# Substitutions in an antibody Fv against UPF0250 protein KDI19_15805

Target, UPF0250 protein KDI19_15805 from Gammaproteobacteria: MTTTPRIEFPCDYPVKVIAEAEEGLLHEVVSIAQRHDPTLVMTRVTERMSRNGAYNAITIQLWATGEGQLQRLFEELKECQAVRMVL

Starting Fv, numbered sequentially along each chain: VH: QVQLVQSGSELKKPGASVKVSCKASGYTFTNYGINWVRQAPGQGLEWMGWILAYTGKPTYAQGFTGRFVFSLDTSVSTAYLQISSLKAEDTAVYYCARLYFRSVSGGGSVPVMDVWGQGTTVTVSS VL: DIQMTQSPSTLSASVGDRVTITCRASQSIRSVLAWYQQKPGKAPKLLIYKASNLESGVPSRFSGSGSGTEFTLTISSLQPDDFATYYCQQPFTTRWTFGQGTKLEIK

A model of the two together, with the target as the first chain:
Amino acid sequence: MTTTPRIEFPCDYPVKVIAEAEEGLLHEVVSIAQRHDPTLVMTRVTERMSRNGAYNAITIQLWATGEGQLQRLFEELKECQAVRMVL
Amino acid sequence: QVQLVQSGSELKKPGASVKVSCKASGYTFTNYGINWVRQAPGQGLEWMGWILAYTGKPTYAQGFTGRFVFSLDTSVSTAYLQISSLKAEDTAVYYCARLYFRSVSGGGSVPVMDVWGQGTTVTVSS
Amino acid sequence: DIQMTQSPSTLSASVGDRVTITCRASQSIRSVLAWYQQKPGKAPKLLIYKASNLESGVPSRFSGSGSGTEFTLTISSLQPDDFATYYCQQPFTTRWTFGQGTKLEIK
């Protein structure tokens, strides 16, 4: 019988944002993430563009401090019009 | 080689302002953060906060949310600390230090202040 | 804020001694603790991160241990270069705090 592992905060937590590519998207996503993780330096952020350039995948290694923090971040990211998915 | 070089000592009167600079070299400035740390004469280290270079977003420690302002000029890879309405109690050495994350065996990372400036002495006397 | 309390405040020791400096956190910080060394007139230098990981270039006579609320910095055989003030620091919360420092002096 297995139990779900307990997340011990603070920890690294990969947040992936799939969004429609547009000018200023990275800055907007990072600005949102920095409100929830004020330690977020850009060496913790990577981007990957889709083949046709229509979508952008932004991965953030977040310094996660709690489940409430993650939930609020996901909610705010999903409110961006360009954002299609937050994982 | 990664380096932070600070501006020279300052002698100021109460009520004046001072702007300390911290020039970075040897790395991509906008990828990191800059901490500010204060040390009054004969005292320990006191963390003042940091500024993230990509967005310019500052975070201030408690007690440093008034007269202390962090700023940047990314065109010259430089962070600044401005202190207004100087008081005698502001007499201290002010250090800048790079915000970075060190990798840890077993995965993950932790934040550190891995590179420090040489410090700037600010003396406030009437 | 998390208070970091170091002991002793001052420690006198001789070259070759084994010395231990203690740091106590007012609440659990798990293992998220750093140690810094500062010599007079110089900037602090990172020694140890996440309680027990040596920064590159730090001599192996330095070691760190502990978790939760109790942490130690140990120098196994004190060298002349090691006389300095040592600070613990927690980056566990977004309000970083230092211990008050431990001055290690030559006996």

All structures and effects on binding were computed, not measured.

## Step 1: heavy W50D

Binding under heavy W50D was predicted to be greatly impaired relative to the starting design, which remained the incumbent. In CDR-H2, W50 had packed against target P38 and T39 and hydrogen-bonded to the P38 backbone. The variant had no reliable pose, plausibly because aspartate offers neither the broad ring nor its hydrogen-bond donor.

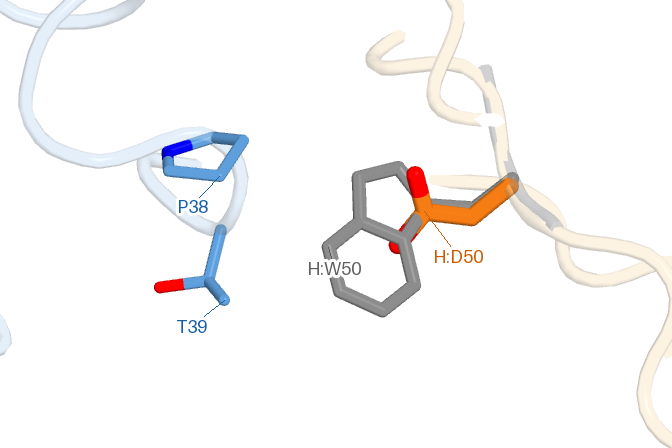
Heavy W50D near target P38 and T39, with the variant laid onto the earlier pose (old side chain gray, new orange, target residues blue). Each close-up shows one of several predicted models, with close polar atoms joined by dashes; a bond that most other predictions lack is treated as absent in the text.

## Step 2: heavy Y32M/P111V

With heavy Y32M/P111V, the binder was predicted to grip the target far worse. Y32 in CDR-H1 had rested on target T43, and P111 in CDR-H3 on target W63. The variant could not be placed with confidence; losing either the aromatic ring or proline's backbone restraint may have been responsible.

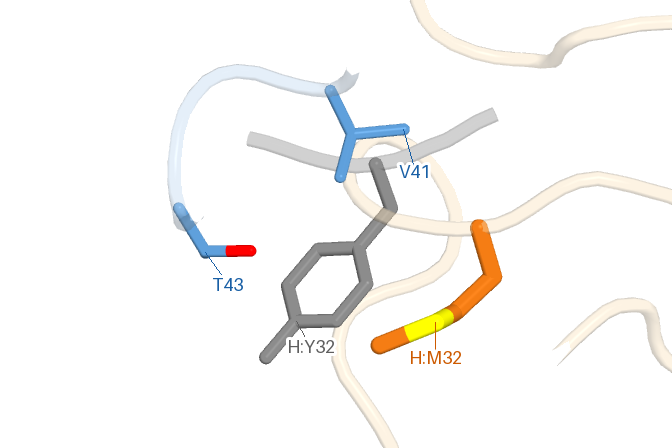
Heavy Y32M with target V41 and T43.

## Step 3: heavy N31V

The binder carrying heavy N31V fell far below the incumbent in predicted binding. N31 in CDR-H1 had packed on target M42 and formed backbone-to-backbone hydrogen bonds with M42 and T43. No dependable pose remained. Valine branches close to the main chain and may have disfavored the conformation those bonds needed.

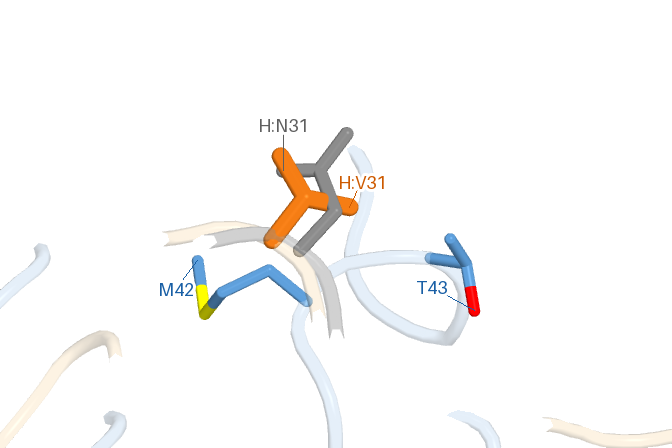
Heavy N31V with target M42 and T43.

## Step 4: heavy F101L/S109P

Relative to the incumbent, heavy F101L/S109P made the predicted interaction much weaker. In CDR-H3, F101 had lain against target T39, V41, R44 and W63, while S109 hydrogen-bonded to target D12 and R44. The new pose was uncertain. Leucine offers less surface than phenylalanine, and proline lacks serine's hydroxyl and backbone NH, so either could have contributed.

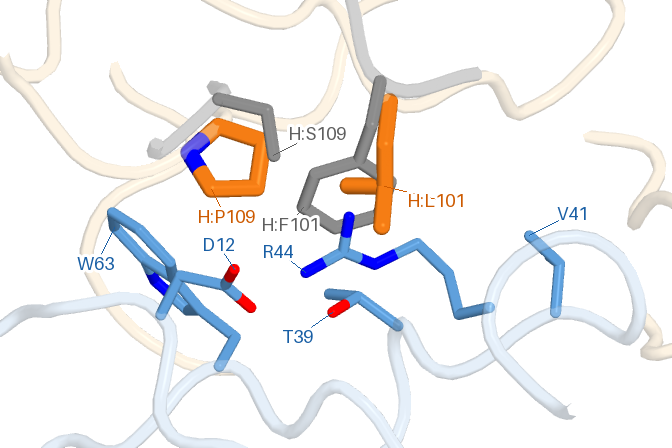
Heavy F101L/S109P with target D12, T39, V41, R44 and W63.

## Step 5: heavy F101Q/G108R

Binding under heavy F101Q/G108R was predicted to be severely impaired, and the model settled on no clear pose. Glutamine removed the ring from the target patch around V41 and W63. Arginine added bulk in CDR-H3 where glycine had only grazed target D12. Their effects could not be separated.

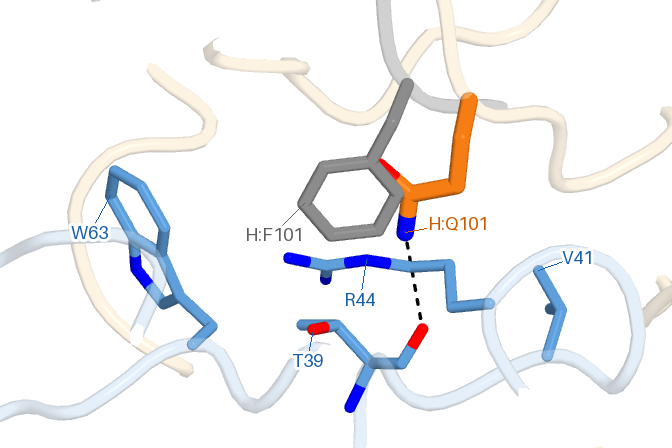
Heavy F101Q with target T39, V41, R44 and W63.

## Step 6: heavy N31Q/L52A

With heavy N31Q/L52A, the modelled grip on the target was worse. Glutamine lengthened the side chain beside target M42, and alanine removed most of the CDR-H2 leucine that had packed on target Q34. Without a trustworthy pose, the cause remained unresolved.

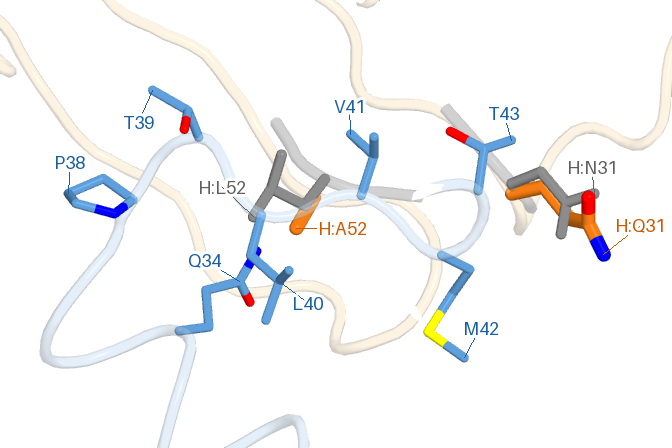
Heavy N31Q/L52A with target Q34 and P38 through T43.

## Step 7: heavy L52V/Y100L

The binder carrying heavy L52V/Y100L underperformed the incumbent in predicted binding. L52 had contacted target Q34, and Y100 in CDR-H3 target T43. The Fv now docked differently, with V52 on target E79 and L100 only brushing target Q71. Shrinking both side chains may have left the original site less well fitted.

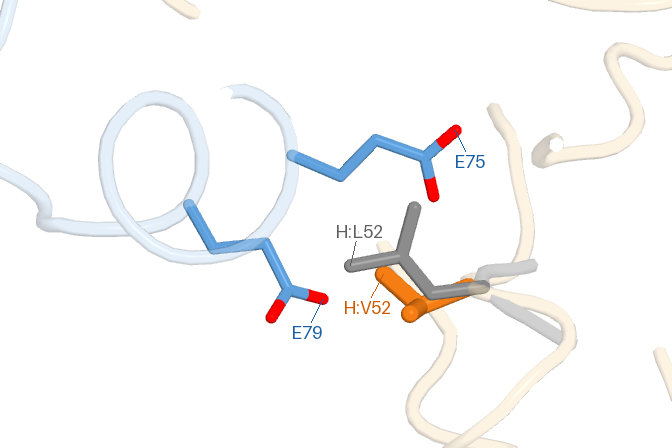
Heavy L52V near target E75 and E79, with the earlier binder laid onto the new pose.

## Step 8: heavy K57M/G108N

Relative to the incumbent, heavy K57M/G108N made the predicted interaction stronger, and both substitutions were carried forward. In CDR-H2, M57 kept lysine's contact with target Q34 and also reached P38, whose nonpolar ring suits an uncharged side chain. N108 packed on target C11 and D12 and hydrogen-bonded to the D12 backbone, where glycine had made little contact. Either gain may have outweighed the loss of the heavy N31 bond to target T43 and the heavy P111 contact with target W63.

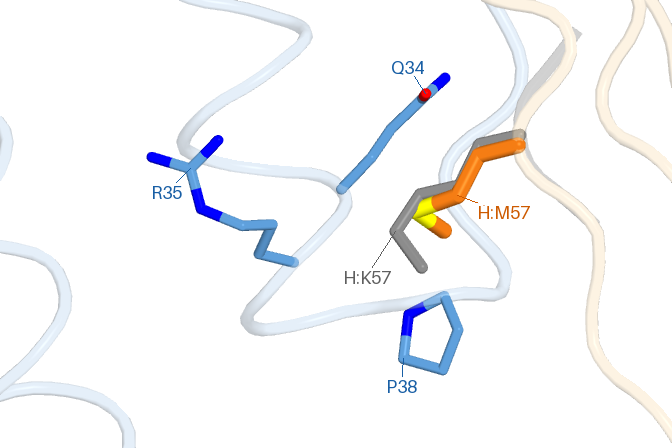
Heavy K57M with target Q34, R35 and P38.

## Step 9: heavy L99F/V104G

Binding under heavy L99F/V104G was predicted to be improved, and this variant became the incumbent. In CDR-H3, F99 packed on target V41 as leucine had, while neither residue at 104 touched the target consistently. Elsewhere, heavy N31 regained its bond to target T43, heavy N108 reached target W63, and the light F92 backbone hydrogen-bonded to W63. The larger ring or the more flexible glycine may have reseated the loop.

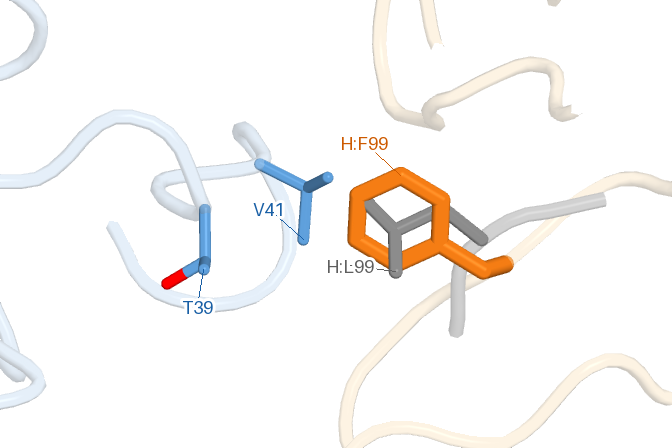
Heavy L99F with target T39 and V41.

## Step 10: heavy F101R

With heavy F101R, the binder was predicted to grip the target better, and the substitution was retained. In the incumbent, F101 had packed on target T39 and R44. Arginine hydrogen-bonded to T39 and packed on R44 and W63, while heavy F99 gained contact with T39 and heavy S109 a bond to R44.

A long side chain with a polar tip apparently suited this mixed surface, despite the like charge of R44. The gain also survived the loss of three contacts with the target: heavy N31 to T43, heavy N108 packing on D12, and light F92 to W63.

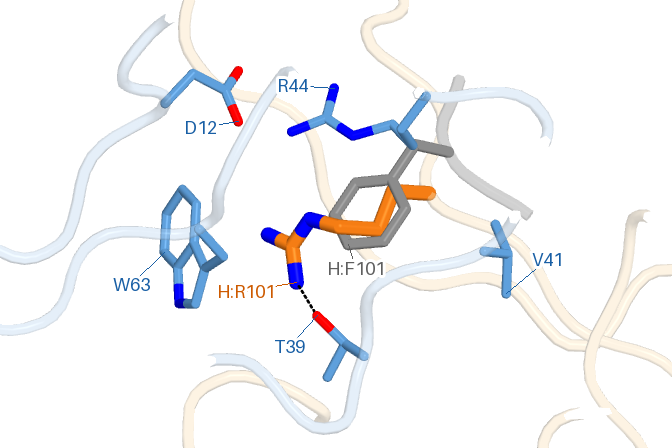
Heavy F101R with target D12, T39, V41, R44 and W63.

## Step 11: heavy L52G/R101F

The binder carrying heavy L52G/R101F fell well short of the incumbent in predicted binding. F101 packed on target T39, R44 and W63 but could not form arginine's hydrogen bond. G52 scarcely reached target Q34, and nearby heavy T55 and M57 lost target S31 and P38, respectively. Looser CDR-H2 packing probably compounded the reversal of step 10.

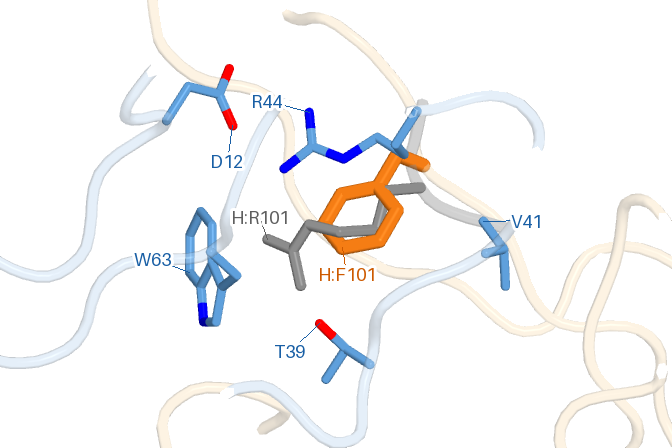
Heavy R101F with target D12, T39, V41, R44 and W63.

## Step 12: heavy T55S/R101I

Relative to the incumbent, heavy T55S/R101I made the predicted interaction far weaker. In CDR-H2, S55 kept threonine's hydrogen bond to target Q34 but, lacking the methyl group, no longer packed on S31 or Q34. Heavy Y54 also lost target L26. I101 lay on target V41 and R44 without the T39 bond or W63 contact. Either site could account for the decline.

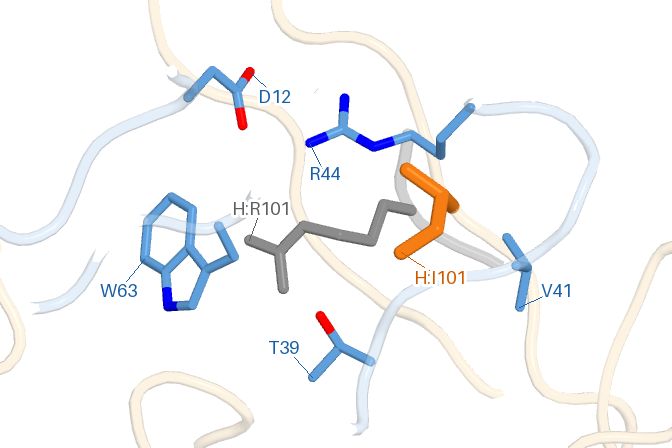
Heavy R101I with target D12, T39, V41, R44 and W63.

## Step 13: heavy N31M/light F92L

Binding under heavy N31M/light F92L was predicted to be roughly preserved, and the incumbent stood. M31 kept the packing and backbone bond with target M42 and added both with T43. In CDR-L3, L92 only skimmed target P10 and W63, whereas phenylalanine had packed on P10. A gain may have offset a loss, or both may have mattered little.

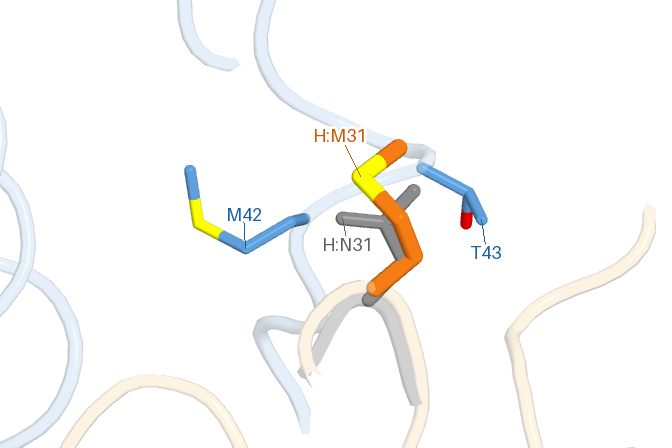
Heavy N31M with target M42 and T43.

## Step 14: heavy G33L/T59A

With heavy G33L/T59A, the computed grip was much worse. L33 in CDR-H1 packed on target T39 and V41, where glycine had hardly touched V41. Position 59 in CDR-H2 stayed marginal to target P38. Heavy R101 lost its bond to T39, heavy T55 its packing on target Q34, and heavy M57 moved from P38 toward target S31. The added leucine may have displaced better contacts.

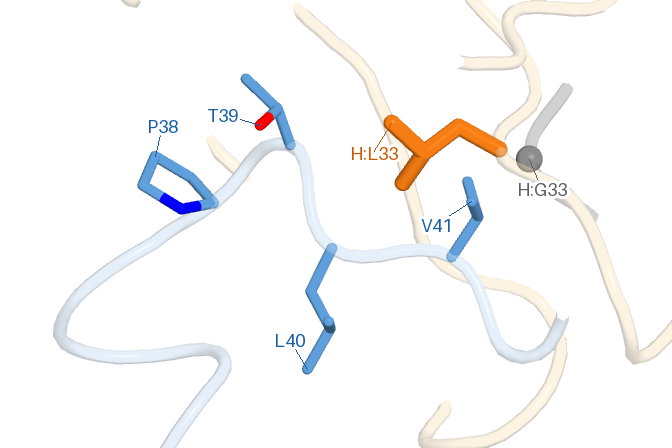
Heavy G33L with target P38, T39, L40 and V41.

## Step 15: heavy W50T/F99L

The binder carrying heavy W50T/F99L greatly underperformed the incumbent in predicted binding. T50 still touched target P38 but lost tryptophan's backbone hydrogen bond and T39 packing, whereas L99 retained target T39 and V41. Heavy T55 and M57 shifted along the target helix, and heavy N108 lost target W63. Step 1 made tryptophan the likelier cause, although it was not isolated here.

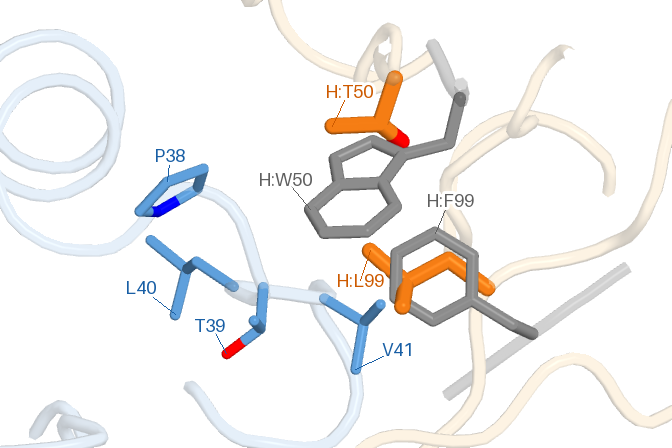
Heavy W50T/F99L with target P38, T39, L40 and V41.

## Step 16: heavy N108V/S109N

Relative to the incumbent, heavy N108V/S109N made the predicted interaction much weaker. V108 kept target W63 but lost C11 and the bond to the D12 backbone. N109 hydrogen-bonded to target D12 but lacked serine's backbone bond to it and the bond to R44. This polar network appeared to depend on closely fitted side chains.

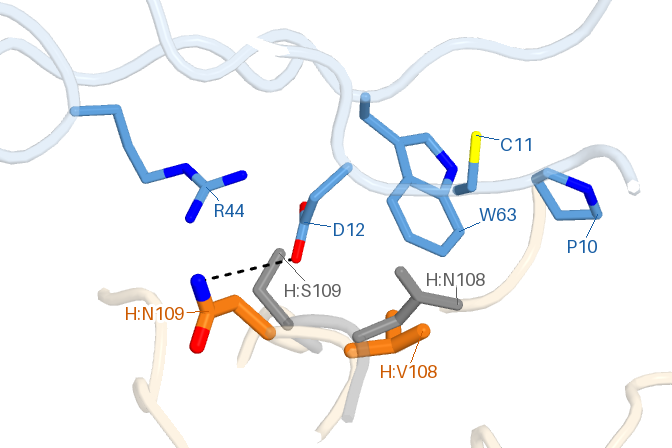
Heavy N108V/S109N with target P10, C11, D12, R44 and W63.

## Step 17: heavy N31L/L52F

Binding under heavy N31L/L52F was predicted to be greatly impaired. L31 kept its target M42 contacts and added a backbone bond to T43. F52 extended from target Q34 to V30, L40, V41 and M42, while heavy M57 lost target P38. These mostly added contacts did not explain the decline, though the ring may have crowded the site.

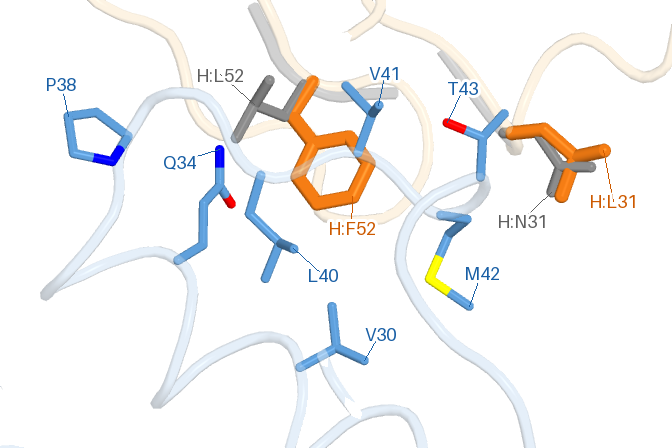
Heavy N31L/L52F with target V30, Q34, P38 and L40 through T43.

## Final design: heavy K57M/L99F/F101R/V104G/G108N

The step 10 variant was the best overall, with a confidently modelled interface and predicted binding far above that of the starting design.

Final sequence: VH: QVQLVQSGSELKKPGASVKVSCKASGYTFTNYGINWVRQAPGQGLEWMGWILAYTGMPTYAQGFTGRFVFSLDTSVSTAYLQISSLKAEDTAVYYCARFYRRSGSGGNSVPVMDVWGQGTTVTVSS VL: DIQMTQSPSTLSASVGDRVTITCRASQSIRSVLAWYQQKPGKAPKLLIYKASNLESGVPSRFSGSGSGTEFTLTISSLQPDDFATYYCQQPFTTRWTFGQGTKLEIK

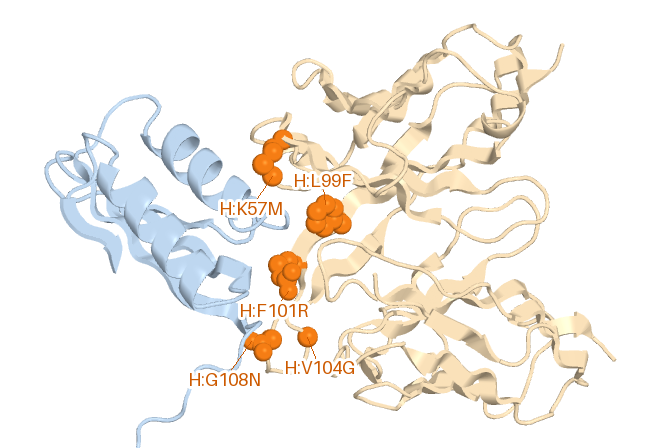
The whole final complex, with the target pale blue, the binder pale orange and side chains differing from the start as orange spheres.

## What the target favored

The predictions favored a binder centered on the target's P38–R44 loop. Heavy W50 supplied a large ring and a hydrogen-bond donor at target P38 and T39. Heavy R101 combined reach with polarity at target T39, R44 and W63, beside nonpolar heavy F99 on target V41. Heavy position 31 paired with the target M42 backbone, with asparagine or possibly methionine suitable.

On one flank, heavy L52, Y54, T55 and M57 covered the target's L26–Q34 helical face with uncharged side chains. On the other, small polar heavy N108 and S109 bonded to target D12. Light R30 and F92 met target P10, and light T94 met P38.

The predictions disfavored aspartate at heavy 50 and valine at heavy 31. On the weaker evidence of paired substitutions, they also disfavored bulk at heavy 33, resizing heavy L52, trimming heavy T55, and replacing heavy R101, N108 or S109. Additional contacts alone did not ensure better predicted binding.